Designing an antibody Fv against a putative decoration protein

The target is a putative decoration protein, or possibly one domain of it. Its binding site combines strands and loops with a short, acidic helical stretch.

Target sequence: MAITEVFTHKQPLGNSDPAHTAYGPGELTASTPAMTPLMLDATSGKLTVWDGAHAGAATGILAVTADQNSAELAFYKSGSFRIEDVLWPSAVTDENIKRNAFAGTAISIV

Starting Fv: VH: QVQLQESGPGLVKPSETLSLTCTVSGFSGSVYNVHWVRQAPGKGLEWLGVILSDGLTDYNTPFTSRLTISVDTSKNQFSLKLSSVTAADTAVYYCARTRSGAFAHWGQGTLVTVSS VL: EIVLTQSPDFQSVTPKEKVTITCRASQSVREYLHWYQQKPDQSPKLLIKHANELESGIPSRFSGSGSGTDFTLTINSLEAEDAATYYCQQILSNPYTFGQGTKLEIK

Folding the sequences together gives this model.
Amino acid sequence: MAITEVFTHKQPLGNSDPAHTAYGPGELTASTPAMTPLMLDATSGKLTVWDGAHAGAATGILAVTADQNSAELAFYKSGSFRIEDVLWPSAVTDENIKRNAFAGTAISIV
Amino acid sequence: QVQLQESGPGLVKPSETLSLTCTVSGFSGSVYNVHWVRQAPGKGLEWLGVILSDGLTDYNTPFTSRLTISVDTSKNQFSLKLSSVTAADTAVYYCARTRSGAFAHWGQGTLVTVSS
Amino acid sequence: EIVLTQSPDFQSVTPKEKVTITCRASQSVREYLHWYQQKPDQSPKLLIKHANELESGIPSRFSGSGSGTDFTLTINSLEAEDAATYYCQQILSNPYTFGQGTKLEIK
């Protein structure tokens, strides 16, 4: 079983909308900085960079910088993120696409 | 406006533990990724590590055995502890926060001198 | 560790001149290279993010260019207030690293 360690033990900061990180299998194709939106690859089911072309497809935000050799990624699975703090793909300029990128997940863009 | 402020003792004796606090205010949302950076007098900037909103840390590797970064969520305070200090640890210590990955918000810095 | 090497270490410049500072990375940092200004006894101030994005509130005489391993900060018409030390930074790999700094003085 390829279960990675899960960090489950810290209380969220500040106000009442908790942020949590987890580890999950990744297939990054290049070095990728923290705060990059992530999605699941439709074939492998592994985490990769959100392509910005599929609104609502983002599922997490990279928490720690990683690269193509990173078998697992630390990522946020929940929390409230200021829109200006997220490292959006450069092709994504529409505010609606950004604000709805994580629709249906435990991540909200504020 | 995001604001950060460092505080703590300015003088620490060799072999003791350096302990600092960063207080963060003026932001919305639940994600607080706070970085610590130091600068020895007349020298460049050195990244020490980051703490994430849920307490997960990522440290600059040489510091892993001596450095502890922690958070008190009830007070919006971040702490840095560096054990077994020597004169080489004399520096201005900053806490900082990113915007789109760049360090857009810095505290004013606090000088810590390690001396007998 | 990605080493960032700035050039020059020091430059004495005349007001109104164009100034160019370079940063070379030991391996590709793609576009994830940032520039900071630091005046004596002050915190670093973000000037340019992602190689070429001017930070809000920074005068337009500052610009950045480059990608991969070779980056440039340009000040098109130097002002007296621009006397400072300038640092490049990468955020792509732990540890995050800074260049050694470039000190600009006004003649």

Numbering runs sequentially along each chain, without an antibody scheme. At the start, heavy-chain Ser30 hydrogen-bonds to the backbone of target Asp17 and Ser80, and heavy-chain Val31 rests on target Tyr76 and Phe81. CDR-H3 meets target Glu84 and Asp85, while the light chain covers target Pro33 and Leu87.

All structures and binding effects here are computed, not measured, and may be mistaken. Each candidate is compared with its parent, the best design so far.

1. What does light-chain Tyr32Phe/Leu92Arg do? Result: It is predicted to bind far worse. In the parent, both residues lie against target Pro33, but the candidate has no reliable pose. Putting a long, charged arginine beside that nonpolar ring may be costly, as may losing the tyrosine hydroxyl.

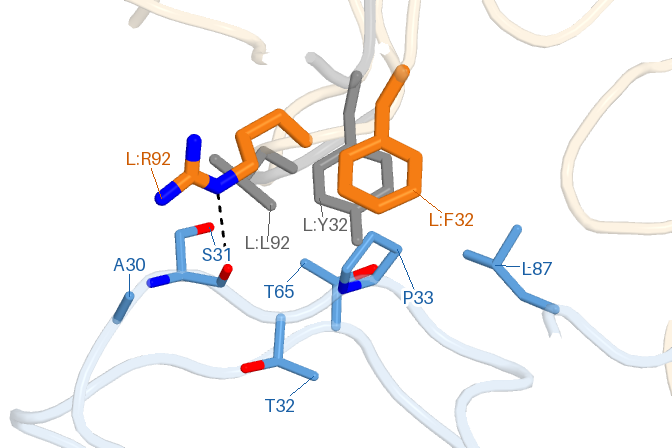
Light-chain Tyr32Phe/Leu92Arg, with old side chains gray, new ones orange, and target residues including Pro33, Thr65 and Leu87 blue. Dashes in these pictures mark polar contacts in a single prediction; the text follows the consensus of the predictions, so the two can differ.

2. How does heavy-chain Ser30Ala/Arg97Phe fare? Result: It ranks worse. Alanine has no hydroxyl, and the hydrogen bonds to target Asp17 and Ser80 disappear. Phenylalanine gives up the salt bridge to target Asp85, and heavy-chain Arg99 also leaves target Glu84.

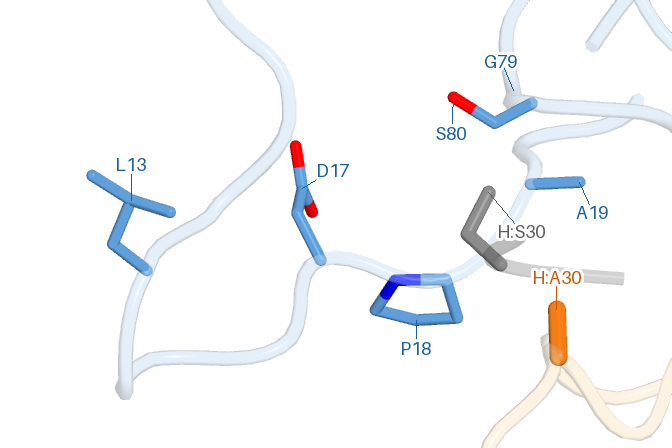
Heavy-chain Ser30Ala beside target Asp17 and Ser80.

3. What about heavy-chain Asn33Trp with light-chain His50Phe? Result: The pair is predicted to be very harmful. The parent's asparagine hydrogen-bonds to target Tyr76, and its histidine sits against target Leu87. Tryptophan may be too bulky here, though without a dependable pose that remains a guess.

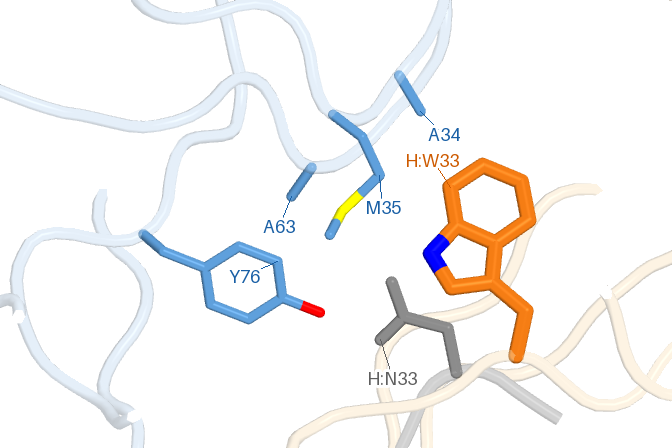
Heavy-chain Asn33Trp near target Met35 and Tyr76.

4. How does heavy-chain Asp58Leu/Arg97Glu compare? Result: It is predicted to be harmless, ranking about level, and the parent stays. Either side chain at heavy-chain 58 only grazes target Val64. Arginine pairs with target Asp85 but sits near the like charge of target Arg82, and glutamate reverses that arrangement. Attraction and repulsion may roughly cancel for both.

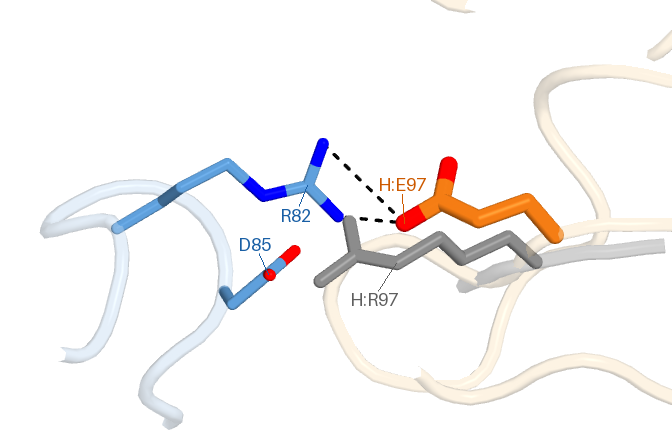
Heavy-chain Arg97Glu with target Arg82 and Asp85.

5. What follows from heavy-chain Ser100Thr with light-chain Tyr96Phe? Result: The candidate scores far below the parent. Threonine trades serine's hydrogen bond to the target Glu84 backbone for a backbone bond with target Asp85 and packing against target Asp85 and Leu87. Phenylalanine settles against target Thr65. These contacts do not readily explain so large a drop.

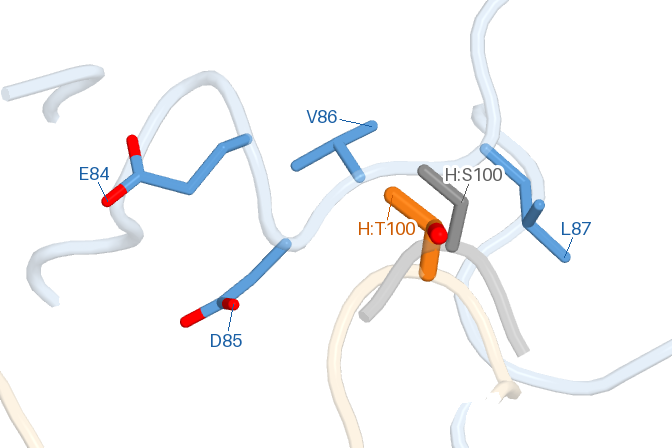
Heavy-chain Ser100Thr beside target Glu84, Asp85 and Leu87.

6. Where does heavy-chain Gly29His with light-chain Arg30Asn land? Result: It is expected to be a weaker binder. Asparagine loses the longer arginine's hydrogen bond to the target Ser31 backbone. The pose moves, adding some packing but breaking the backbone bond between heavy-chain Ser30 and target Ser80. Glycine's flexibility may help position that loop.

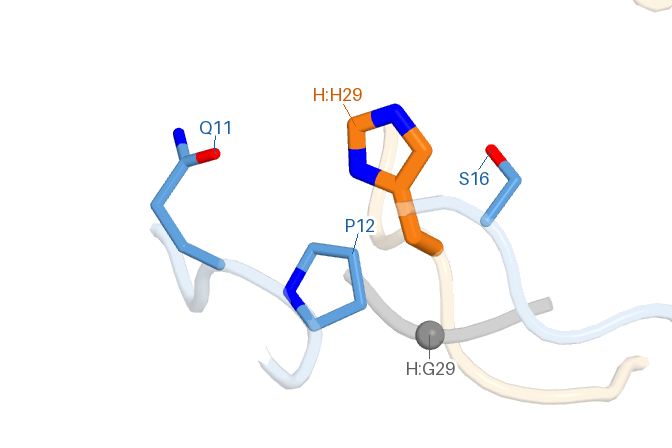
An overlay of heavy-chain Gly29His near target Gln11, Pro12 and Ser16.

7. What is the effect of heavy-chain Ser30Asn with light-chain Tyr32Phe? Result: The candidate ranks far worse. Asparagine still bonds to the backbone of target Asp17 and Ser80, but its own backbone no longer pairs with the latter. Phenylalanine keeps the packing against target Pro33 and Leu87. Such modest changes leave the size of the loss unexplained.

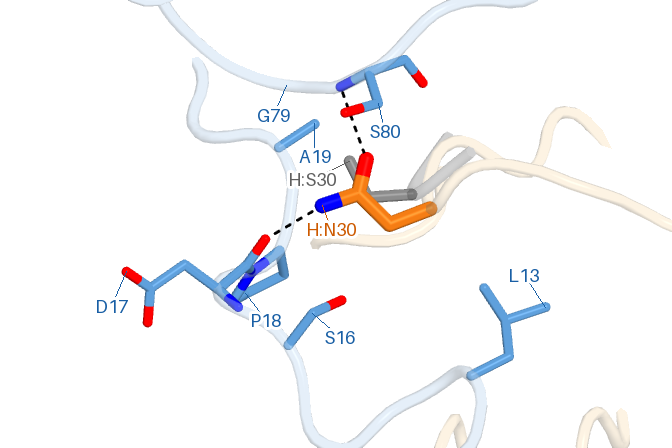
Heavy-chain Ser30Asn with target Asp17 and Ser80.

8. How does heavy-chain Ser53Lys with light-chain Ser93Gln do? Result: It is predicted to bind much worse. The heavy-chain serine lightly brushes target Gln11, Pro12, Ala19 and Tyr76, and the light-chain serine skims target Thr65. Longer side chains may not fit, but there is no trustworthy pose to confirm this.

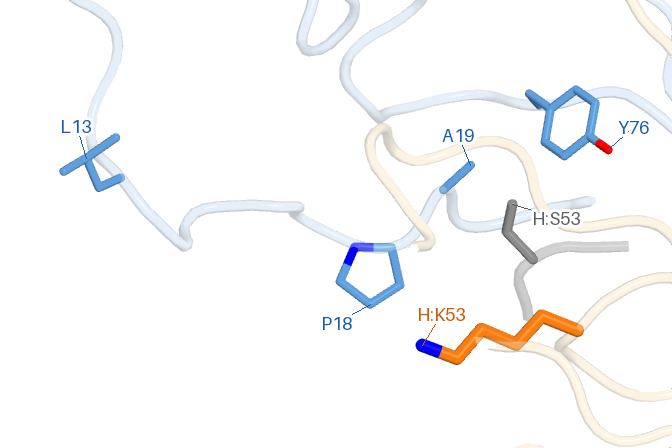
Heavy-chain Ser53Lys near target Leu13, Ala19 and Tyr76.

9. What does heavy-chain Leu52Asp/Asp54Asn do? Result: It is predicted to bind better and becomes the parent. Where leucine makes only glancing contacts, aspartate hydrogen-bonds to target Tyr76, whose hydroxyl plausibly suits a polar partner. Asparagine keeps a hydrogen bond to target Thr21 but loses the backbone bond and packing there. The pose shifts, bringing heavy-chain Leu56 against target Val64 and heavy-chain Ser30 against target Gly79 and Ser80. Neither edit can be credited alone.

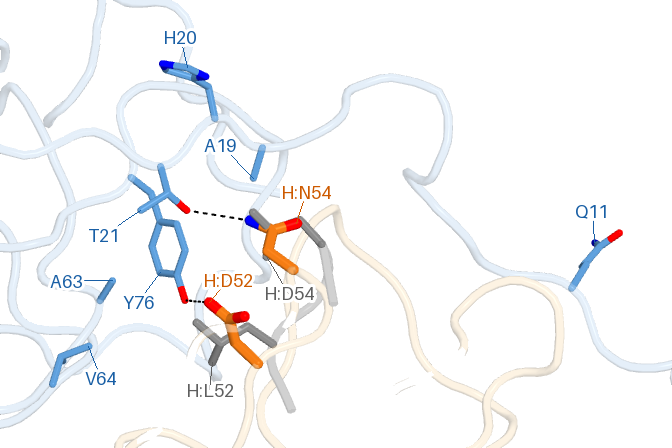
Heavy-chain Leu52Asp/Asp54Asn with target Thr21, Val64 and Tyr76.

10. What about heavy-chain Asp52Leu/Asp58Tyr? Result: This pair scores far below the new parent. Restoring leucine removes the group that bonds to target Tyr76, while tyrosine puts a large ring where aspartate now rests on target Val64. No convincing pose emerges, and either edit could be responsible.

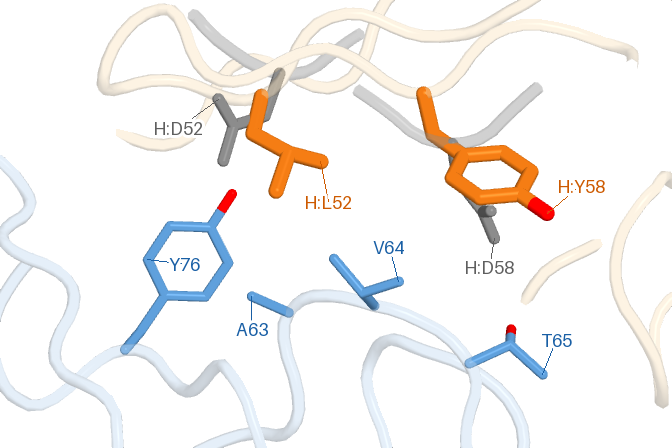
Heavy-chain Asp52Leu/Asp58Tyr near target Val64 and Tyr76.

11. How does heavy-chain Ser28Gln with light-chain Tyr32Arg fare? Result: A much weaker binder is expected. In the parent, the serine touches target Leu13 and the tyrosine lies across target Pro33 and Leu87. The candidate cannot be placed reliably, but that nonpolar patch probably suits a ring better than a charge.

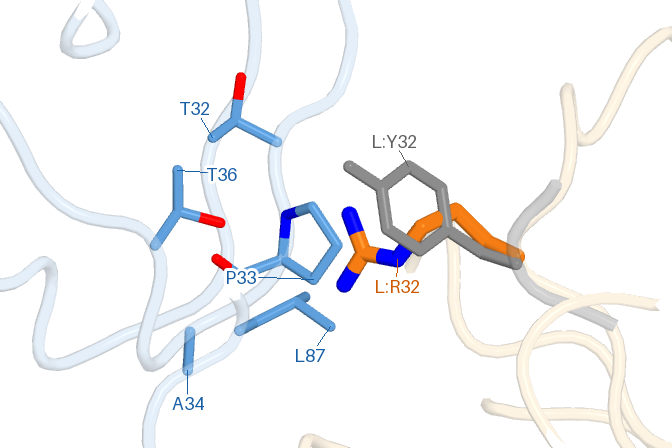
An overlay of light-chain Tyr32Arg near target Pro33 and Leu87.

12. What comes of heavy-chain Leu56Glu/Arg97Tyr? Result: The edits are predicted to be very harmful. Glutamate puts a charge where leucine meets the hydrophobic target Val64, a likely mismatch. Tyrosine cannot form arginine's salt bridge to target Asp85. The new pose is too uncertain to read.

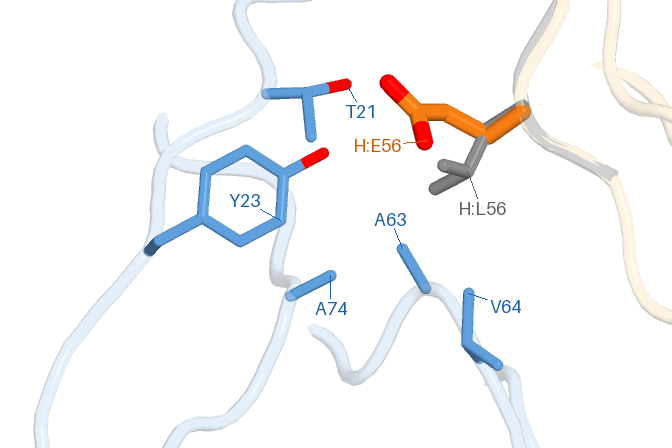
An overlay of heavy-chain Leu56Glu near target Ala63 and Val64.

13. How does heavy-chain Ser30Asp/Asp52Ser compare? Result: It ranks worse. In a shifted pose, the new aspartate bonds to target Ser80 but lacks the old bonds to the target backbone, perhaps because a carboxylate cannot donate hydrogen bonds. The new serine keeps the link to target Tyr76. Farther away, heavy-chain Ser100 loses its bond to the target Val86 backbone.

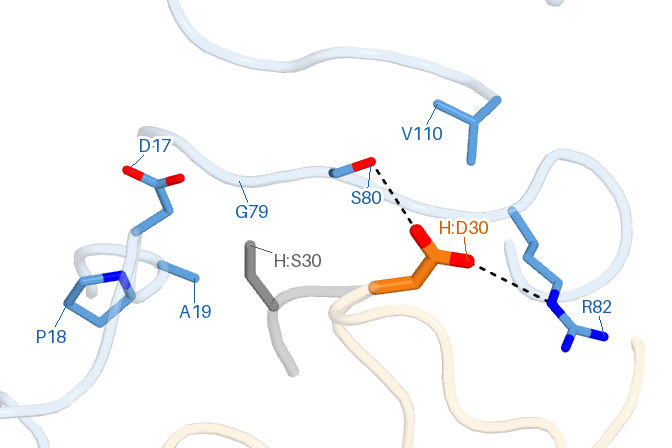
Heavy-chain Ser30Asp beside target Asp17, Ser80 and Arg82.

14. What is the effect of light-chain Glu31Ser/Tyr32Ile? Result: Binding is predicted to be worse. Serine gives up only a faint contact with target Ser90. Isoleucine still meets target Pro33 but no longer target Leu87, suggesting that it takes a ring's length to span both.

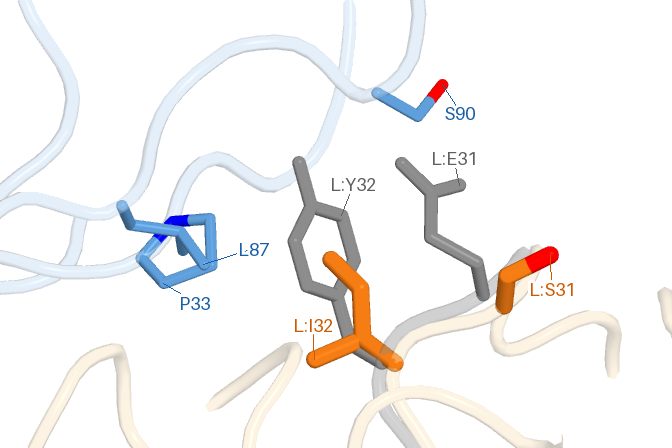
Light-chain Glu31Ser/Tyr32Ile with target Pro33, Leu87 and Ser90.

15. Where does heavy-chain Ser30Gln/Val31Glu land? Result: It scores below the parent. Glutamine leans on target Arg82 instead of bonding to the target backbone. Glutamate keeps valine's contact with target Phe81 but loses target Ala19 and Tyr76, a surface that probably prefers a nonpolar partner. The pose moves, and heavy-chain Asn54 loses its bond to target Thr21.

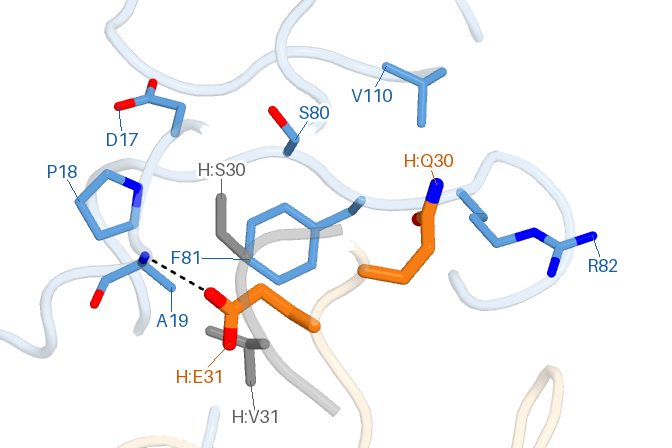
An overlay of heavy-chain Ser30Gln/Val31Glu near target Ser80, Phe81 and Arg82.

16. What follows from heavy-chain Ser30Arg/Leu56Ile? Result: The candidate is expected to be a far weaker binder. Arginine finds no lasting contact, and may be too large for serine's niche by target Asp17 and Ser80. Isoleucine, branched closer to the backbone than leucine, meets target Thr21 instead of target Val64.

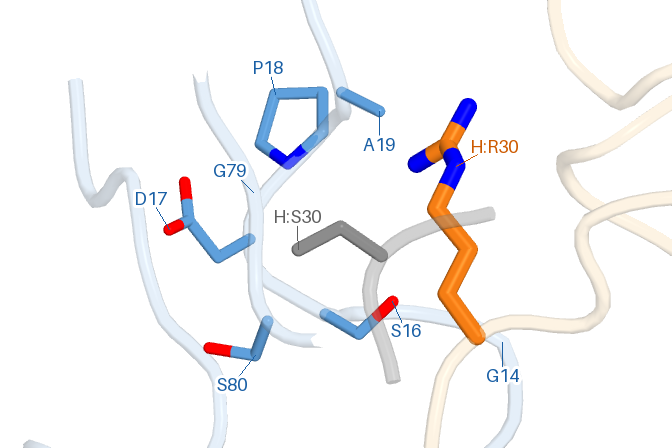
Heavy-chain Ser30Arg near target Asp17, Pro18 and Ser80.

17. How does heavy-chain Asp58Leu with light-chain Glu31Asn do? Result: It ranks far worse. The pose shifts, leucine loses aspartate's contact with target Val64, and asparagine loses a slight one with target Ser90. The same heavy-chain edit is tolerated in candidate 4, so the partner edit or the changed parent may account for the difference.

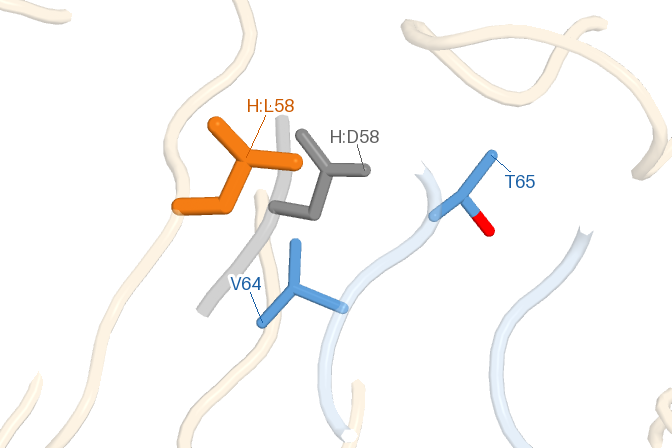
Heavy-chain Asp58Leu beside target Val64 and Thr65.

18. What comes of heavy-chain Arg97Gly/Arg99Lys? Result: The pair is predicted to be helpful and is carried forward. Glycine drops both the salt bridge to target Asp85 and the repulsion from target Arg82, while lysine keeps the packing against target Glu84. Heavy-chain Phe27 now rests on target Arg82, and heavy-chain Ser30 exchanges some packing for further hydrogen bonds to target Ser80. Removing bulk and charge may let these loops settle, although the two edits are not tested separately.

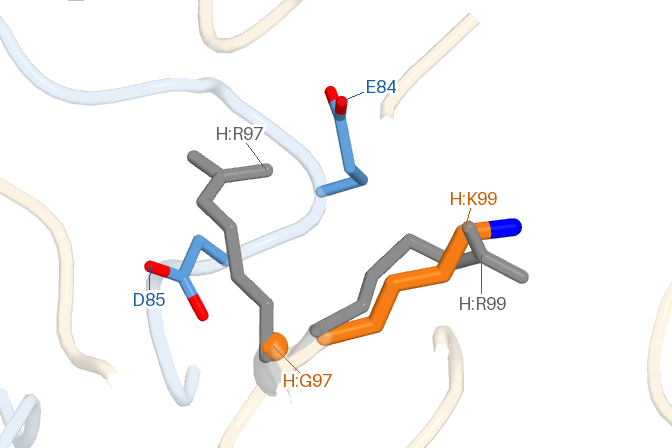
An overlay of heavy-chain Arg97Gly/Arg99Lys near target Glu84 and Asp85.

The best design is candidate 18, which carries heavy-chain Leu52Asp/Asp54Asn/Arg97Gly/Arg99Lys and an unchanged light chain. It is predicted to bind far better than the start, and its interface is modelled with confidence.

Final Fv: VH: QVQLQESGPGLVKPSETLSLTCTVSGFSGSVYNVHWVRQAPGKGLEWLGVIDSNGLTDYNTPFTSRLTISVDTSKNQFSLKLSSVTAADTAVYYCAGTKSGAFAHWGQGTLVTVSS VL: EIVLTQSPDFQSVTPKEKVTITCRASQSVREYLHWYQQKPDQSPKLLIKHANELESGIPSRFSGSGSGTDFTLTINSLEAEDAATYYCQQILSNPYTFGQGTKLEIK

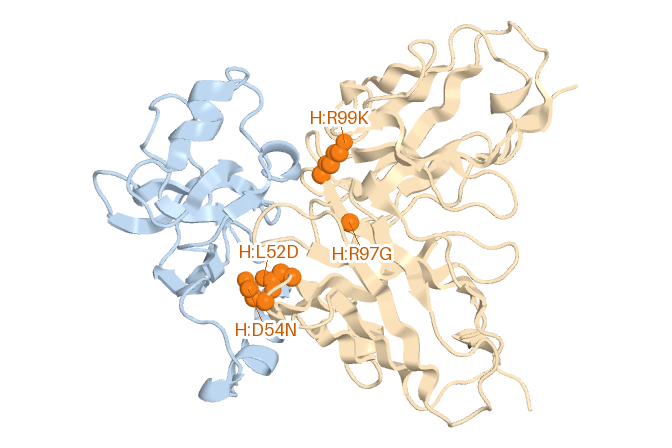
The whole final complex, with the target pale blue, the binder pale orange, and side chains that differ from the start as orange spheres.

The predictions favor small polar side chains against the target backbone, flanked by hydrophobic packing, though paired edits make each preference an inference. Heavy-chain 30 suits serine, which bonds to target Ser80, and heavy-chain 31 suits a nonpolar valine against target Tyr76 and Phe81. In CDR-H2, they favor a short hydrogen-bonding residue at heavy-chain 52 for target Tyr76, and leucine at heavy-chain 56 for target Ala63 and Val64.

In CDR-H3, heavy-chain Thr98 hydrogen-bonds to target Arg82 and Asp85, heavy-chain Lys99 lies against target Glu84, and heavy-chain Ser100 bonds along the target backbone from Glu84 to Val86. Heavy-chain 97 needs no salt bridge. Light-chain Tyr32 spans target Pro33 and Leu87, with nonpolar support from light-chain Ile91 and Leu92, while light-chain Arg30 and Tyr96 hydrogen-bond to target Ser31 and Thr65, respectively.

The predictions disfavor replacing heavy-chain Ser30 or light-chain Tyr32, since every candidate that does so ranks worse. They also argue against charge at heavy-chain 31 or 56 or light-chain 92, added bulk at heavy-chain 33, 53 or 100, and aromatic rings at heavy-chain 97.